The target is an F5/8 type C domain-containing protein from Bacillaceae: MGPATVDEDFESGTKGAYSAGNVSLSSGSWYFDNALLGNLSSDKKNGIQSARVRSYGTLTMKFDVNGAKSVQVSHANFGTDTGASWQLQMSTNGGTSWTNVGSSNTSGSALAVKTFTLNLTSPVRFRIVVSGTSGKRLNFDDILISN

The starting binder is an antibody Fv: VH: EVQLVQSGAEVKKPGASVKVSCKASGYTFTVYSMYWVRQAPGQGLEWIGEIYPGEGETNFNEKFKSRATLTVDTSTSTAYLELSSLRSEDTAVYYCARGVAGDYWGQGTLVTVSS VL: DIQMTQSPSSLSASVGDRVTITCKASQNINKNLAWFQQKPGKAPKGLIRSASTLLSGVPSRFSGSGSGTDFTLTISSLQPEDFATYYCQQYYSIPLTFGQGTKVEIK

The predicted pose of the binder on its target:
Amino acid sequence: MGPATVDEDFESGTKGAYSAGNVSLSSGSWYFDNALLGNLSSDKKNGIQSARVRSYGTLTMKFDVNGAKSVQVSHANFGTDTGASWQLQMSTNGGTSWTNVGSSNTSGSALAVKTFTLNLTSPVRFRIVVSGTSGKRLNFDDILISN
Amino acid sequence: EVQLVQSGAEVKKPGASVKVSCKASGYTFTVYSMYWVRQAPGQGLEWIGEIYPGEGETNFNEKFKSRATLTVDTSTSTAYLELSSLRSEDTAVYYCARGVAGDYWGQGTLVTVSS
Amino acid sequence: DIQMTQSPSSLSASVGDRVTITCKASQNINKNLAWFQQKPGKAPKGLIRSASTLLSGVPSRFSGSGSGTDFTLTISSLQPEDFATYYCQQYYSIPLTFGQGTKVEIK
């Protein structure tokens, strides 16, 4: 396992509204749809903020990495929300189409790490898609991609 | 430069309400939460609640939840704390501060509640 | 509610001394802790976030450490402008809570 090619802690950008838009972060540009950078005490986070995504929202890399063997995602329910779930997806064609990585996931009340083991040697990008009960929110932090 | 400038001192009678303003400048108002604390004379700091101005989401200390209202006016980059049903125990300096970790503070607003 | 207990409540020190203030949380708060300085008649001033991250403009003689329940603020060489009351604050859970304060006085 090589060093991380993406190590995104969501601390270097700002986005205050759920309306869709790109955010320049330390790893690159990310598209936030129905998502923001939350810095309330009810946002679960390592640092002062994390990505908050509402059901039917997405958090999408706008850049490729050259291969991937591991993706780690820290995740939790926002506040006391329950009923949202999330799916990691990947694209090998620059975001034109997306396929699932593993199964859908639920979250708990504290940040936990989900690890996805992969064997990708070609350019790839990832997104997180949130679904489940309308209006429910998840926090995502510390996205680590290693090759 | 980040600045938080609060409204001036208030003198109130028991049972009245007070509304303290906090005007922010030097940063994008809607992307940082803001919290309110108070400090009674000779006492420590007591957190009242917080607001995320972009979406208007709030959280409160249960002690204040029935009497405190947090609002924002994003067109003027101003946050407001309203505290109702004032008691003499509410005499304190009221502060706004930016973010969960309070990286910038307003100058404080003295609210005196006396009969 | 998470209680934050500071030690000592007050201390006397001379310019140039190394000063250590501790803050203990009643439960695990990871590194979700901030430190503040307050001088009489003034608003608090942020020093440290995330237990150890120095805020912009804060002199490097200030440092913070710890995680979980036990945290320390250190002033490596006390200066005349550092005589103040210091507070810790957790931001792990609602309500956000502060320590009772540590007053640092001239010996």

The site is mostly loops, including target T14 to Y18 and N39 to I48, with L36, R52 and R137 on strands. Numbering runs sequentially along each chain, and binder residues are marked VH or VL. All structures and binding outcomes here come from computer models, not measurements. Each step is compared with the parent sequence, the best design so far.

Problem: Is a variant with VH V31G and VH Y52W worth synthesizing for tighter binding?

Solution: No, it is predicted to bind far worse. In the parent, VH V31 rests against target T14, while VH Y52 lies along target G16, L36, N39 and L40 and hydrogen-bonds to the backbone of K15 and L37. The variant cannot be placed reliably, so blaming glycine's flexibility or tryptophan's bulk is guesswork.

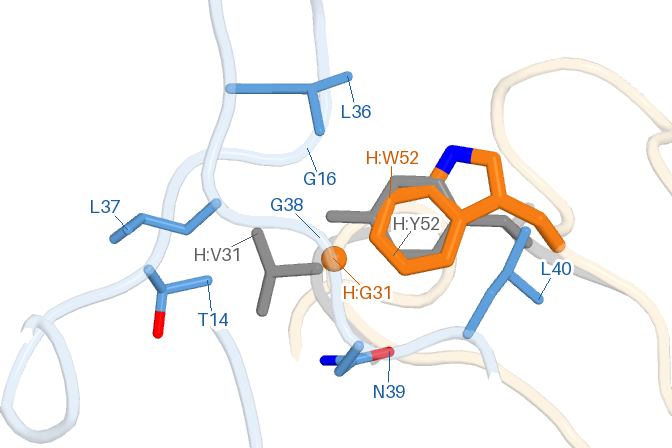
VH Y52W and V31G near target T14, G16 and L36 to L40, with old side chains gray, new ones orange and target residues blue. In every panel, a dashed line is a polar contact in that particular model; only those that persist from model to model count as bonds in the text.

Problem: Briefly, what does VL L96I do to binding?

Solution: It improves predicted binding and enters the parent sequence. Either side chain at this CDR-L3 position contacts target S41, but now VL I94 meets target S42 and the VL Y91 backbone hydrogen-bonds to target K45. Isoleucine's earlier branching may seat the loop better.

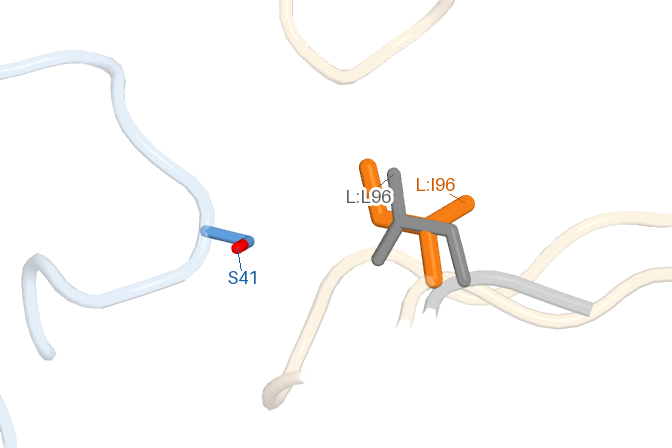
VL L96I beside target S41.

Problem: Do VH V100S and VL N32R make a stronger or a weaker binder?

Solution: A much weaker one, by prediction. VH V100 offers a nonpolar surface to target L40 and I48, and VL N32 hydrogen-bonds to the backbone of target K45 and G47. Serine is less hydrophobic and arginine much longer, so either could be responsible, but no dependable binding geometry emerges.

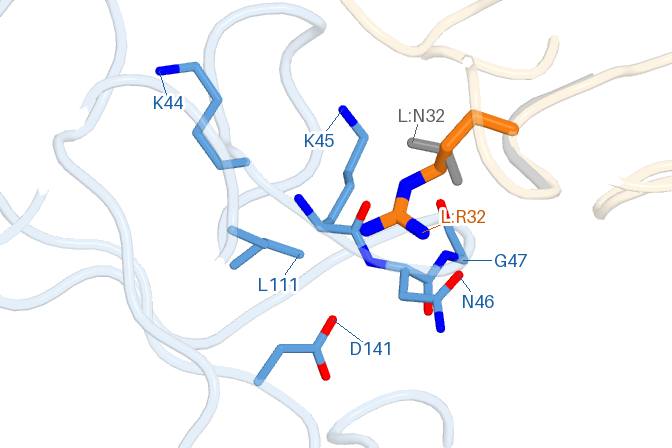
VL N32R, overlaid on the earlier design's pose, near target K44 to G47.

Problem: Would VH V31D with VL I96L be worth making?

Solution: No, it is expected to bind worse. VH D31 adds hydrogen bonds to target T14 and the G16 backbone. However, VL L96 only grazes target S41, and the bonds from VL Y91 to target K45 and VH Y52 to target K15 disappear. Undoing the earlier swap may explain the decline.

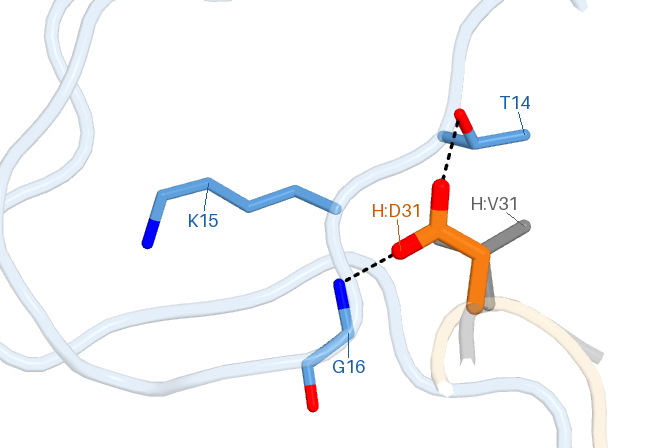
VH V31D beside target T14, K15 and G16.

Problem: How do VL N30L and VL I94V affect binding?

Solution: They improve it in the model, and both are kept. In CDR-L1, VL N30 only skims the target, whereas leucine settles against target N46. The smaller VL V94 still reaches target S41 and S42. Leucine's contact is a plausible cause, though neither swap is tested alone.

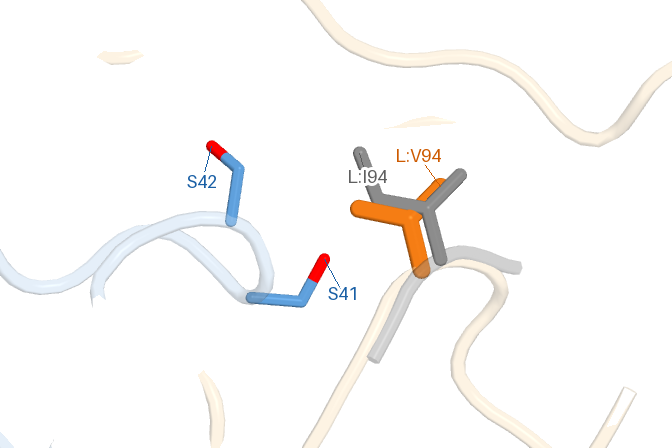
VL I94V beside target S41 and S42.

Problem: Stronger or weaker with VH E57I and VL Y91L?

Solution: Far weaker, the model says. VH 57 trades a hydrogen bond to target Y18 and a salt bridge to target R52 for nonpolar contact with L40, although VH E55 picks up the bridge. VL 91 loses its hold on target K45 and I48, and VH S33 loses much of its grip on target N39.

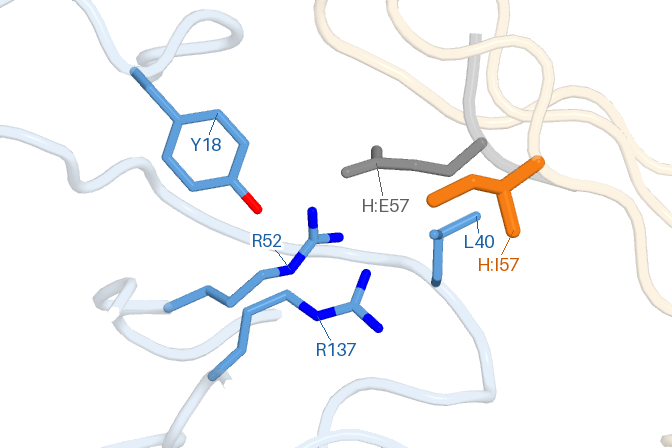
VH E57I among target Y18, L40, R52 and R137.

Problem: Does VH I51R with VL Y91I merit synthesis?

Solution: No, predicted binding is far worse. VH I51 scarcely reaches target L40, and arginine finds no lasting partner. VL I91 preserves tyrosine's contacts with target K45 and I48, yet VH S33 again loses hydrogen bonds to target N39. The damage may therefore be indirect.

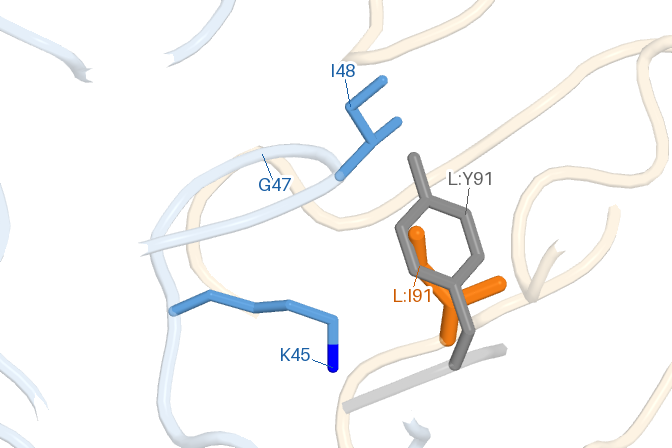
VL Y91I near target K45, G47 and I48.

Problem: In brief, what follows from VH T30L and VL L30P?

Solution: Predicted binding is severely impaired. In the parent, VH T30 just brushes target G16 and VL L30 leans on target N46. Proline could distort CDR-L1, but the variant's placement is too uncertain to tell.

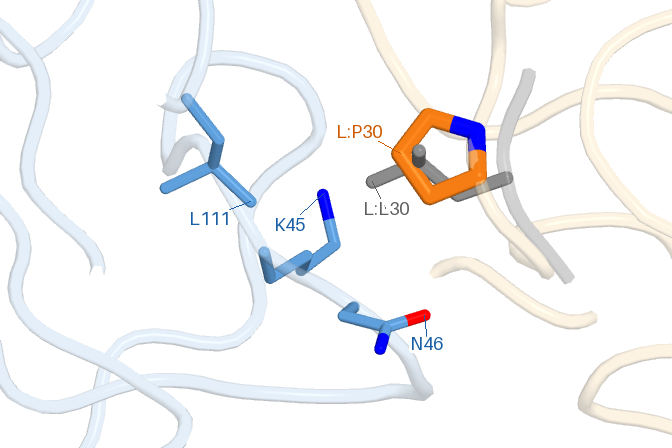
VL L30P near target K45, N46 and L111.

Problem: Is a variant with VH T30A and VH Y52F stronger or weaker than the parent?

Solution: It is predicted to be weaker. VH 30 remains marginal. Phenylalanine keeps the ring's contacts but, lacking a hydroxyl, cannot bond to the backbone of target K15 and L37. VH E57 also releases target Y18. Losing polar contacts without replacement may be the cost.

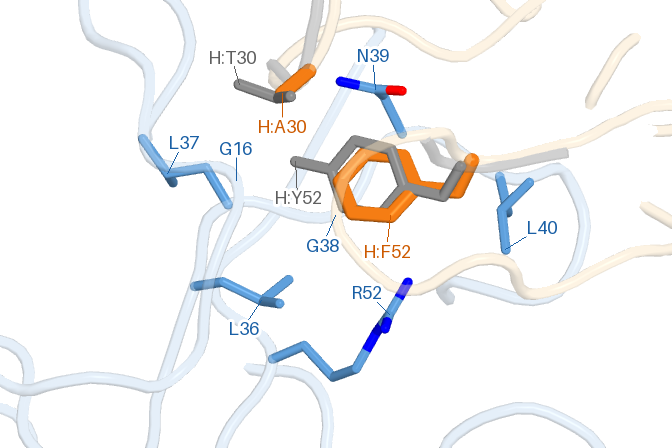
VH Y52F and T30A near target G16, L36 to L40 and R52.

Problem: Should we synthesize a variant with VH Y52E and VL Y92N?

Solution: Yes, it is predicted to bind better, and both swaps carry forward. VH E52 gives up tyrosine's hydrogen bonds and most of its packing but forms a salt bridge with target R52, despite lying near the acidic target D43. VH E57 leaves target Y18 and R52 for R137, L40 and F78. VL 92 stays peripheral. Pairing each arginine with a glutamate may explain the gain, though the swaps are not separated.

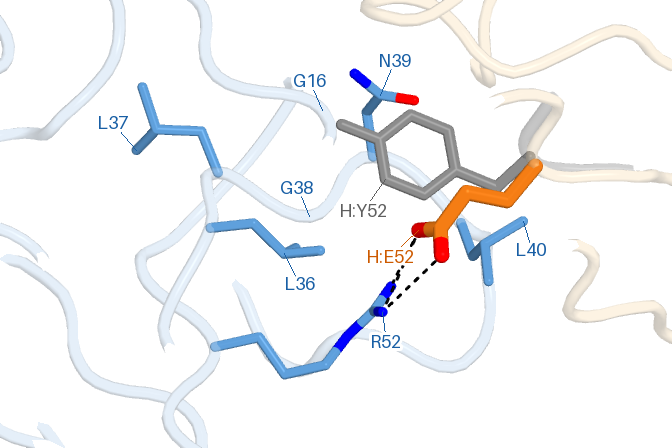
VH Y52E near target L36 to L40 and R52.

Problem: What is the effect of VH E50Y with VH A101V?

Solution: A large loss of predicted binding. VH E50 lies against target L40 and hydrogen-bonds to the side chain and backbone of S41, while VH A101 hardly reaches target I48. Both replacements are bulkier and might crowd the interface, but no trustworthy complex is available to show it.

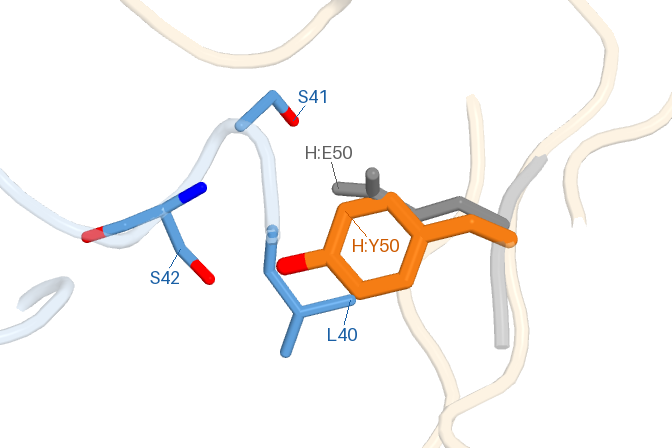
VH E50Y, overlaid on the earlier design's pose, beside target L40, S41 and S42.

Problem: Stronger or weaker with VH V31A and VL V94E?

Solution: Neither; predicted binding is about equal, so the parent stays. VH A31 keeps valine's contact with target T14 and its backbone bond to target N39. VL E94 loosens contact with target S41 and S42 at no evident net cost.

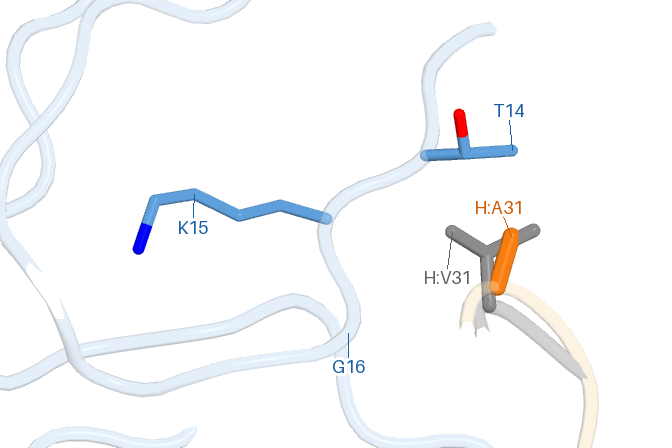
VH V31A beside target T14, K15 and G16.

Problem: Is VH G54S worth making for tighter binding?

Solution: Probably not; computed binding looks unchanged, and the swap is dropped. Glycine's faint contact with target G16 gives way to serine resting against target A17. This part of CDR-H2 seems to have room for a small side chain without rewarding it.

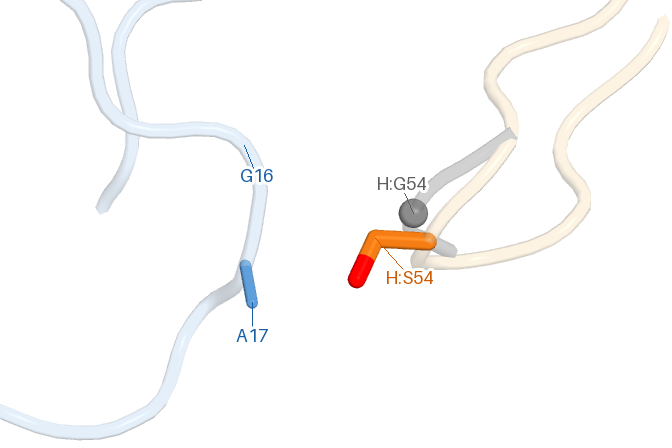
VH G54S beside target G16 and A17.

Problem: Briefly, what do VH S33L and VH E52Q do?

Solution: They impair predicted binding. VH L33 meets target L40 but abandons serine's hydrogen bonds to target N39. Neutral VH Q52 still touches L40 but cannot form the salt bridge to target R52; VH E55 takes that over while losing target A17 and its bond to Y18. Either swap could account for the decline.

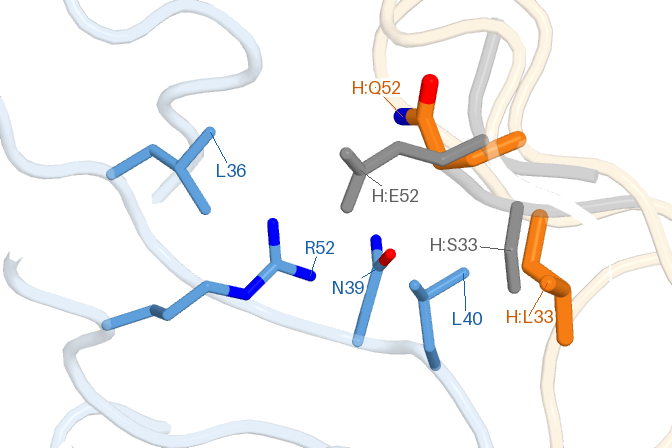
VH S33L and E52Q near target L36, N39, L40 and R52.

The best design carries VH Y52E with VL N30L, Y92N, I94V and L96I, and is predicted to bind far better than the start: VH: EVQLVQSGAEVKKPGASVKVSCKASGYTFTVYSMYWVRQAPGQGLEWIGEIEPGEGETNFNEKFKSRATLTVDTSTSTAYLELSSLRSEDTAVYYCARGVAGDYWGQGTLVTVSS VL: DIQMTQSPSSLSASVGDRVTITCKASQNILKNLAWFQQKPGKAPKGLIRSASTLLSGVPSRFSGSGSGTDFTLTISSLQPEDFATYYCQQYNSVPITFGQGTKVEIK

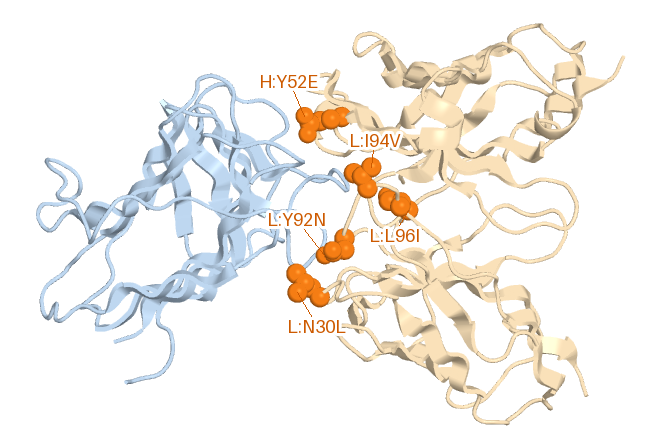
The final complex, with the target pale blue, the binder pale orange and side chains that differ from the start as orange spheres.

What does this target want? The predictions favor polar partners for its loops: a small hydrogen-bonding side chain at VH 33 for target N39, glutamate at VH 50 for target S41, and asparagine at VL 32 for the target backbone at K45 and G47. They favor acids at VH 52 and 57 opposite target R52 and R137. Nonpolar contact suits the rest, with VH V100 and VL Y91 against target I48, VL L30 against N46 and, best isolated, VL I96 against S41.

Changes to avoid include added bulk at VH 33, 50 or 52, proline at VL 30, and anything that loosens the hold on target N39. These warnings come from paired swaps, so each individual attribution remains an inference.